# A nanobody against a cyanobacterial DUF86 protein

An arginine stands on one of the helices of this target, a DUF86 domain-containing protein from Cyanophyceae. Its side chain offers a partner both a hydrocarbon stem to lie against and a charged tip that donates hydrogen bonds.

Target sequence: MENNDEKLSAILYQITIIGEATKRLSVIFRQQHPEIPWREMAGMRDVIVHKYDQLDLDVVWDIVENKLTELLKAIAPLL

Starting nanobody: QVKLEESGGGLVQAGGSLRLSCAASERISGIYFLAWFRQAPGAEREFVAVIISKSGNTYYADSVKGRFTISRDNAKVTVYLQMNNLKREDTAVYFCAVLDFGDDPDYFPLDAYWGQGTQVTVSS

Computed backbone of the complex, before any changes:
Amino acid sequence: MENNDEKLSAILYQITIIGEATKRLSVIFRQQHPEIPWREMAGMRDVIVHKYDQLDLDVVWDIVENKLTELLKAIAPLL
Amino acid sequence: QVKLEESGGGLVQAGGSLRLSCAASERISGIYFLAWFRQAPGAEREFVAVIISKSGNTYYADSVKGRFTISRDNAKVTVYLQMNNLKREDTAVYFCAVLDFGDDPDYFPLDAYWGQGTQVTVSS
Repeated sequence: MENNDEKLSAILYQITIIGEATKRLSVIFRQQHPEIPWREMAGMRDVIVHKYDQLDLDVVWDIVENKLTELLKAIAPLL
Repeated sequence: QVKLEESGGGLVQAGGSLRLSCAASERISGIYFLAWFRQAPGAEREFVAVIISKSGNTYYADSVKGRFTISRDNAKVTVYLQMNNLKREDTAVYFCAVLDFGDDPDYFPLDAYWGQGTQVTVSS
């Protein structure tokens, strides 16, 4: 079981890695790849923000590690 | 493109204080986190403190709780880190970061912006 400090650190660091990886995603790229669930990703972002502020960090961690990481793996070959 | 500029680092004796500042080059709309990270020589970058733009809530790494205070200027995207009671283990390059979550319903616009870093060195 991780304490809140370790979870806060790991989550924010992982979010920065994701943010660096997604900087190259343009509007045109998103339009060319409708098979990627862009709306679902935006919904995950909304949950992350709300749950992080509520310190429900297990929910945030699950989204980051299991949902967003998997989506980035699918996007990387297309870049 | 948002650019971040840190300032306020330097050499300070243990027990002393420093105040770091970080200014963004432009306003950020929507929801964003303002954070400080640090990286000691030979170590990975680690979280220090964060402030949530909407709620104003703050969170800190255990190693700095009670000694560091993160704050911001509501009129500008400027974040501060007040560091009191500094210890040798606080020696690091300190980076500010903006995590921009935006509000686009059709796109996940998590953009991470980093400053260049400001050195803090705590001597015995």

All structures and binding effects here were computed and would need experiments to confirm them. Residues are numbered sequentially along each chain, not by an antibody scheme. Each design was made from the current lead and compared with it. The first lead was the starting nanobody, which could not be placed confidently on the target.

## 1. I52G

Computed binding went down with I52G, in the nanobody's CDR2. Glycine removes a hydrophobic side chain and loosens the backbone, either of which might have hurt. Neither version had a reliable pose, so no particular contact could be blamed.

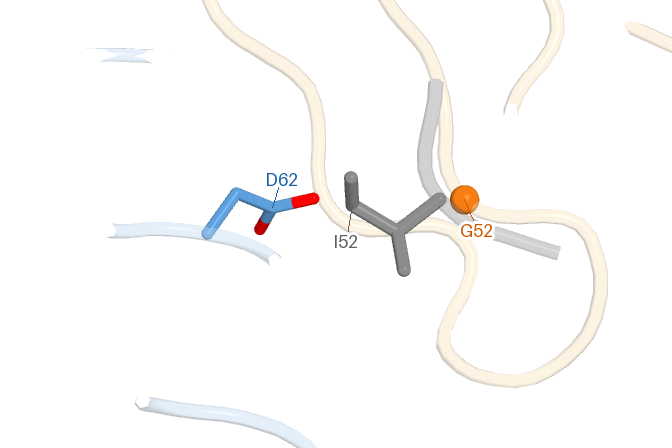
I52G near target D62, with the old binder overlaid on the new pose; close-ups show the old side chain in gray, the new in orange and target residues in blue. Throughout, dashed lines are the polar contacts of just the one model drawn; a bond that most other predictions lack is treated as absent in the text.

## 2. I52F

I52F left computed binding essentially unchanged, and the pose remained uncertain. Set beside the glycine result, this suggested that hydrophobic bulk was useful here, though a ring offered no advantage. The lead kept isoleucine.

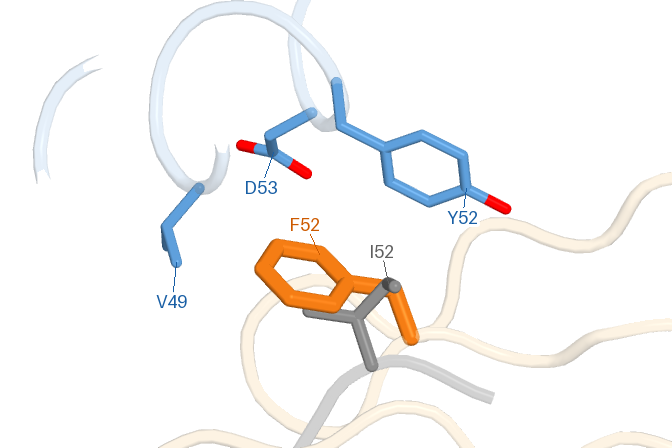
I52F with target V49, Y52 and D53.

## 3. D111E

With D111E in CDR3, the nanobody was predicted to bind more tightly, and this design became the current lead. A credible pose emerged, in which E111 grazed target G19 and K23. Glutamate carries the same charge one carbon farther out and may have reached the lysine more easily, but such light contact did not fully explain the gain.

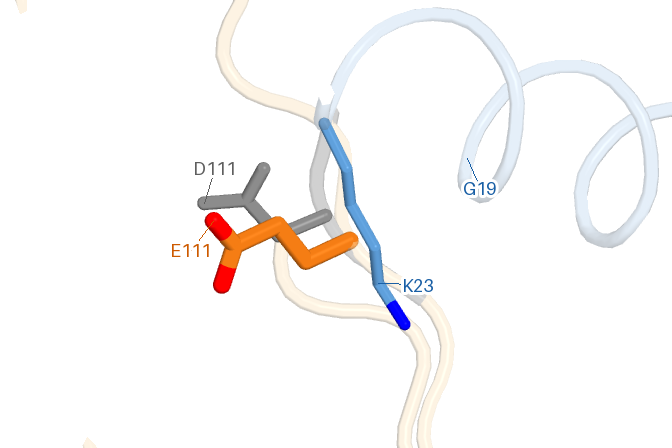
D111E with target G19 and K23.

## 4. L99R + P109L

The CDR3 pair L99R + P109L sent computed binding sharply down. In the lead, L99 rested against target I15 and T16, while P109 only brushed target R45. The variant had no dependable pose. A charge on a largely nonpolar patch could have been costly, as could the loss of proline's rigidity, and the effects could not be separated.

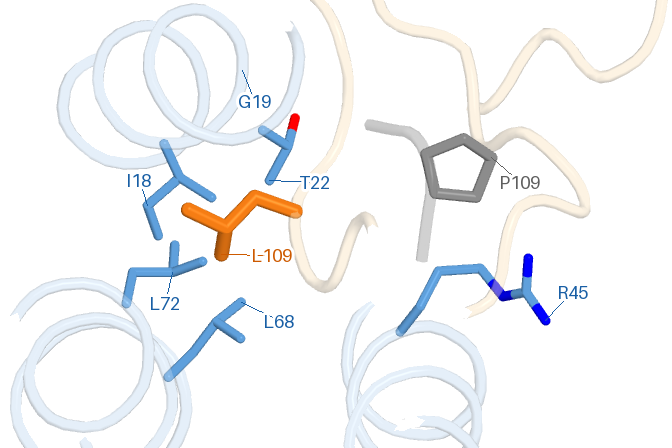
P109L, overlaid on the earlier pose, with target I18, G19, T22, R45, L68 and L72.

## 5. S55A

The design carrying S55A in CDR2 was predicted to bind far more weakly. The serine had formed a hydrogen bond with target D53, and with alanine the placement became uncertain. Since alanine is serine without its hydroxyl, that bond was the likely loss.

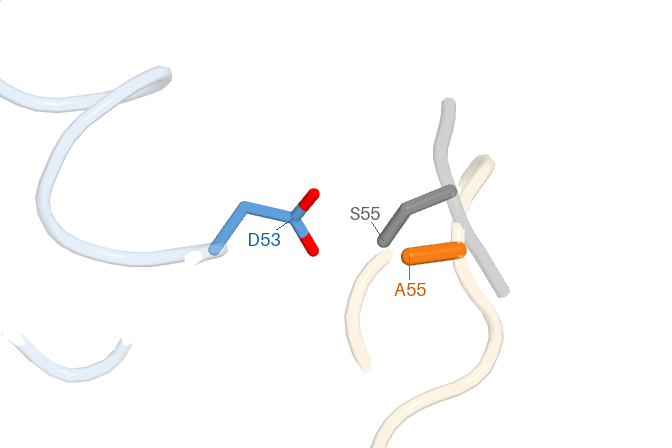
S55A with target D53.

## 6. Y59V

Y59V, also in CDR2, lowered computed binding. The tyrosine had lain against target L8, Y52 and L55 and hydrogen-bonded to target D53, including its backbone. The valine design could not be positioned reliably. Valine differs in size, polarity and branching, and it was unclear which difference mattered.

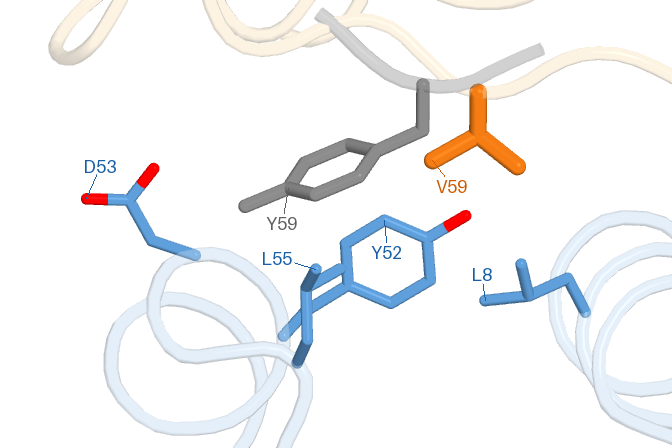
Y59V with target L8, Y52, D53 and L55.

## 7. F101I

After F101I in CDR3, the nanobody was predicted to bind more weakly. F101 had nestled among target I15, R45 and V49, with its backbone hydrogen-bonded to the arginine. Isoleucine gave no convincing pose. It is also hydrophobic, so the reach and flat face of the ring probably mattered.

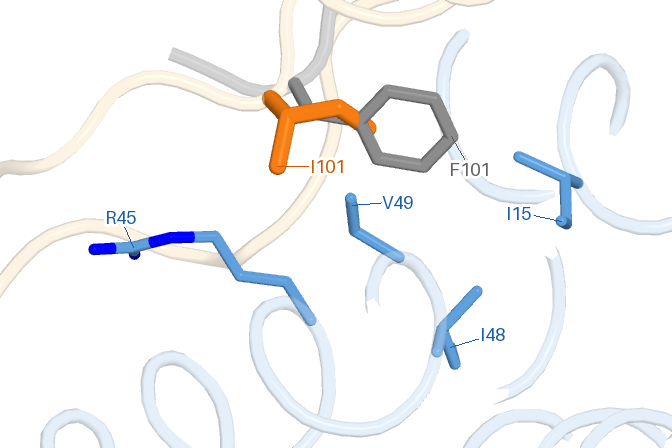
F101I with target I15, R45, I48 and V49.

## 8. N57I

Computed binding fell steeply with N57I in CDR2. The asparagine had leaned on target D53 and hydrogen-bonded to it, whereas the variant had no settled orientation. Isoleucine cannot donate a side-chain hydrogen bond and may have left the target's carboxylate shielded from water without enough partners.

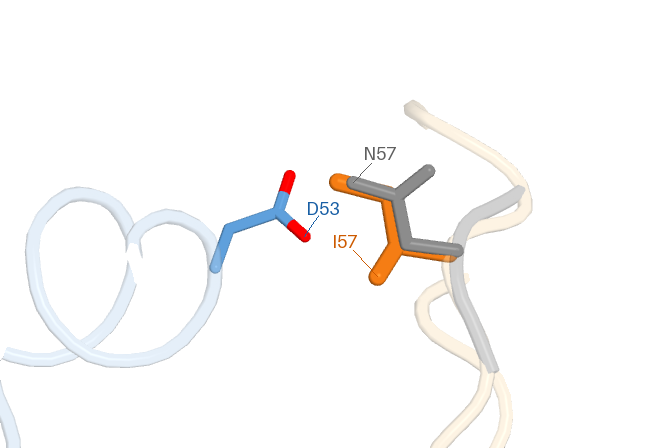
N57I, overlaid on the earlier pose, with target D53.

## 9. L110I

L110I in CDR3 raised computed binding and was carried forward. Leucine had contacted target I15, I18 and G19, but isoleucine lay against target R45 instead. The backbone hydrogen bond to target T22 survived. Because these side chains are isomers, the gain probably came from shape, with branching nearer the backbone seating the loop differently.

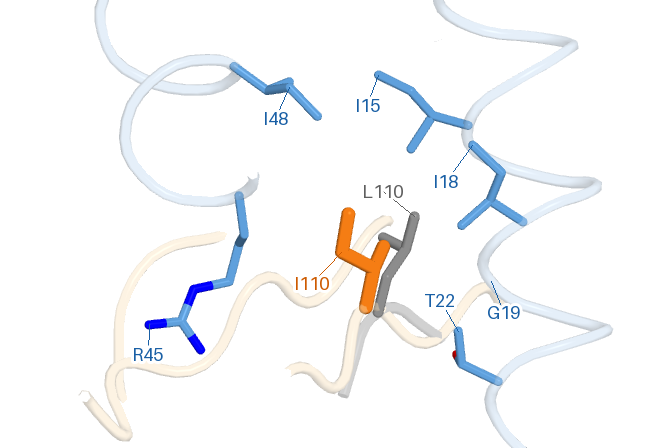
L110I with target I15, I18, G19, T22, R45 and I48.

## 10. D106K + P109F

With D106K + P109F in CDR3, the nanobody was predicted to bind much more tightly, and both replacements entered the lead. D106 had formed a salt bridge with target R39, while K106 merely skimmed target A42. F109, like the proline before it, made only marginal contact with target R45.

The larger changes occurred nearby. Nanobody Y107 left target W38 and R45 and hydrogen-bonded to target R30, as did the backbone of nanobody F108. The backbone of nanobody G102 engaged target R45 as that of D104 let go. The benefit seemed to come from a rearranged loop, and neither replacement could be credited alone.

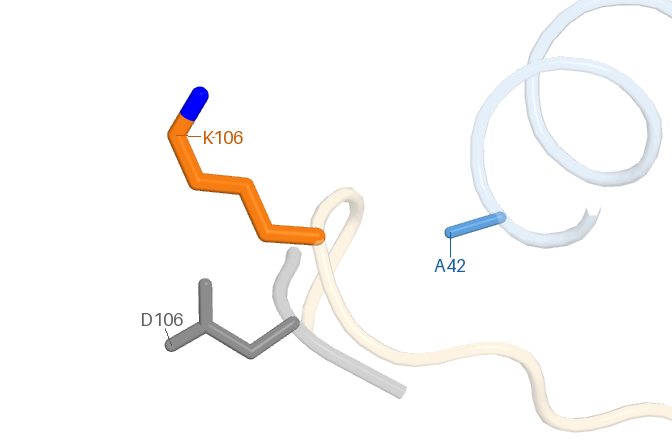
D106K with target A42, the old binder overlaid on the new pose.

## 11. F109Q

Computed binding held steady with F109Q, so the lead retained phenylalanine. In place of a glancing contact, Q109 made a backbone hydrogen bond to target R45. Nanobody I110 gained packing against target I18, while E111 lost its packing against target K23. The ring at 109 was apparently dispensable.

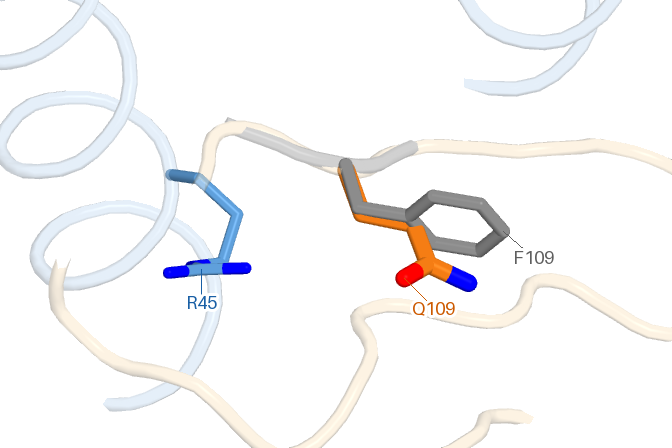
F109Q with target R45.

## 12. L99G

L99G produced a large drop in computed binding. It removed the CDR3 side chain that covered target I15 and T16, and the pose became unreliable. The earlier arginine design, although complicated by its second replacement, was consistent with the same inference: this patch favored a substantial nonpolar partner.

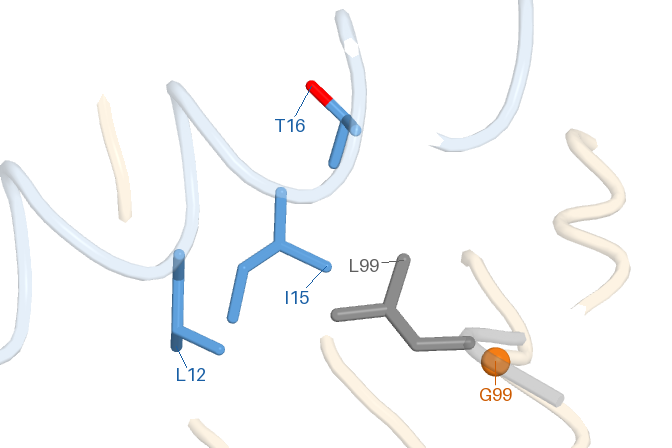
L99G, overlaid on the earlier pose, with target L12, I15 and T16.

## 13. I110L

The reversion I110L was predicted to bind much more weakly. Isoleucine had packed against target R45 and held target T22 through a backbone hydrogen bond. Leucine had supported a pose in an earlier lead but no longer did, suggesting that the rearranged CDR3 depended more heavily on isoleucine's shape.

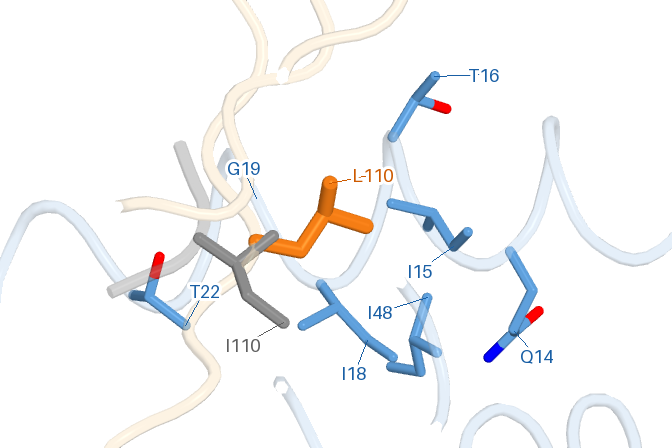
I110L, overlaid on the earlier pose, with target I15, I18, G19, T22 and I48.

## 14. Y113F

Y113F, at the end of CDR3, made little difference to computed binding and was not adopted. Tyrosine had rested on target K23, which phenylalanine touched only lightly. Backbone hydrogen bonding to target R45 shifted from nanobody G102 to D104, Y107 and F109. The hydroxyl appeared to contribute little overall.

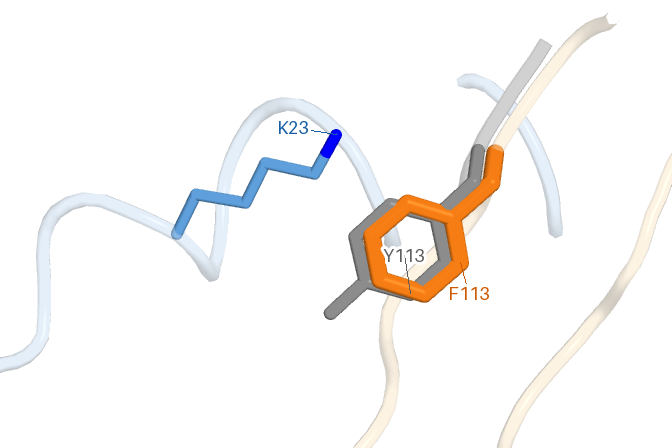
Y113F with target K23.

## 15. Y59N

The Y59N design was predicted to bind about as tightly as the lead, which kept tyrosine. Asparagine still met target L8 but gave up the packing on target Y52 and L55 and the hydrogen bonds to target D53. Nanobody N57 also lost its packing on D53.

Meanwhile, nanobody V50 gained contact with target Y52, and the backbones of nanobody D104 and Y107 replaced that of G102 at target R45. These shifts may have compensated. Valine had been tried in an earlier lead, so its poorer result could have reflected either its chemistry or that background.

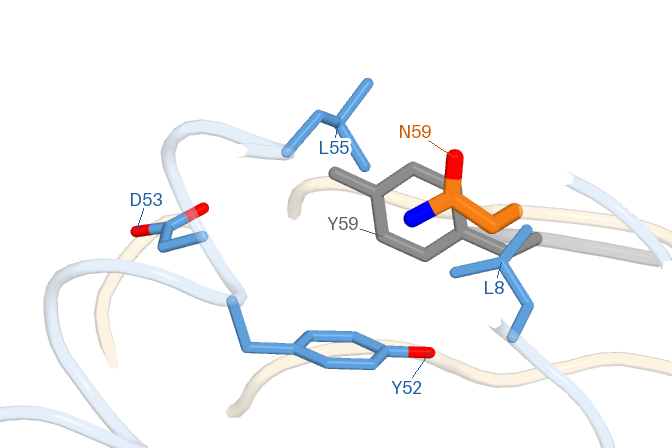
Y59N with target L8, Y52, D53 and L55.

## 16. P105D

Computed binding went far down with P105D in CDR3. Proline had sat at the fringe of target A42, R45 and D46, while aspartate brushed only A42. Nanobody F101 lost contact with target I48, and A112 with target G19. At target R45, the backbone hydrogen bond passed from nanobody G102 to D104.

Proline's own contacts seemed too light to account for the loss. Its ring may have braced the loop, and a new negative charge near target D46 may have been unfavorable.

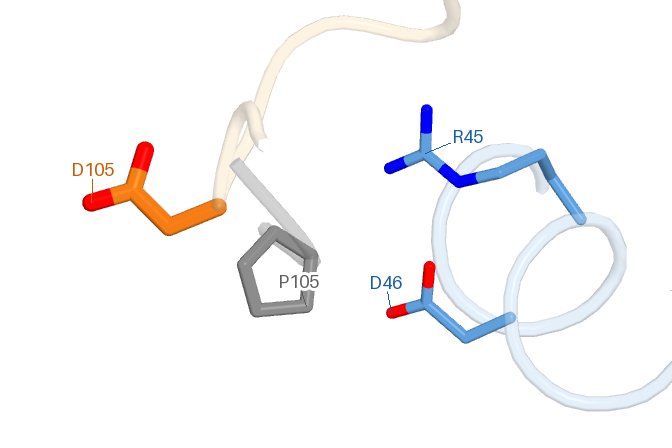
P105D with target R45 and D46.

## 17. I31P + K106D

I31P + K106D, in CDR1 and CDR3 respectively, left computed binding about level, and neither was kept. P31 only grazed target V49, against which isoleucine had packed, but nanobody F33 took up that contact. D106 exchanged lysine's faint contact with target A42 for the restored salt bridge to target R39. The backbones of nanobody D104 and F109 also hydrogen-bonded to target R45. Lysine at 106 thus seemed inessential, although the paired replacements might have offset each other.

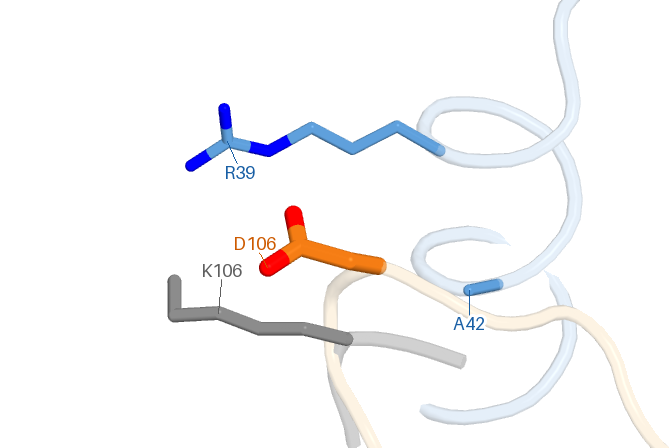
K106D with target R39 and A42.

## What the predictions favor

Design 10 was the best overall, carrying D106K + P109F + L110I + D111E. It had a confidently modelled interface and was predicted to bind far more tightly than the starting nanobody.

Final sequence: QVKLEESGGGLVQAGGSLRLSCAASERISGIYFLAWFRQAPGAEREFVAVIISKSGNTYYADSVKGRFTISRDNAKVTVYLQMNNLKREDTAVYFCAVLDFGDDPKYFFIEAYWGQGTQVTVSS

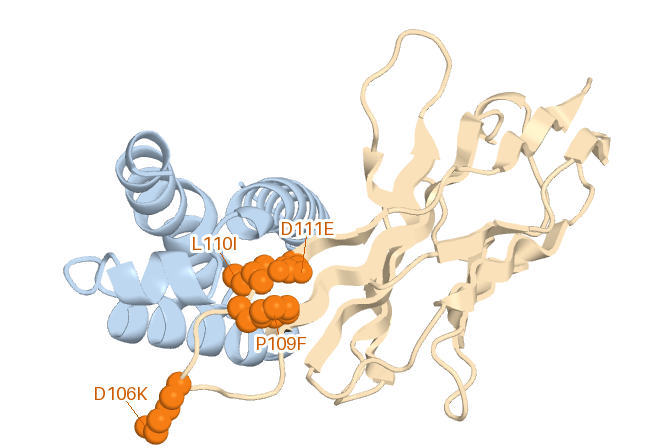
The final complex, with the target in pale blue, the nanobody in pale orange and side chains that differ from the start as orange spheres.

The predictions favored nonpolar cover for the target's helices, with leucine at nanobody position 99 against target I15 and T16, and phenylalanine at 101 among target I15, R45, I48 and V49. Isoleucine was preferred to leucine at 110, beside target R45, and glutamate to aspartate at 111, beside target K23. In CDR2, they favored the polar side chains of S55 and N57 as partners for target D53, and hydrophobic bulk at position 52.

Other contacts were modelled but never tested by replacement. Nanobody F108 packed among target T22, L25, M41, A42, R45 and L68, Y107 engaged target R30, and F33, F37, F47 and V50 surrounded target L12.

Nanobody positions 109 and 113 allowed some variation, as apparently did 31 and 106 when changed together, and 59 accepted asparagine though valine fared worse. The predictions argued against stripping the side chain from 52 or 99, removing the ring at 101, replacing the proline at 105 with aspartate, or offering nonpolar groups at 55 and 57 to the target's D53.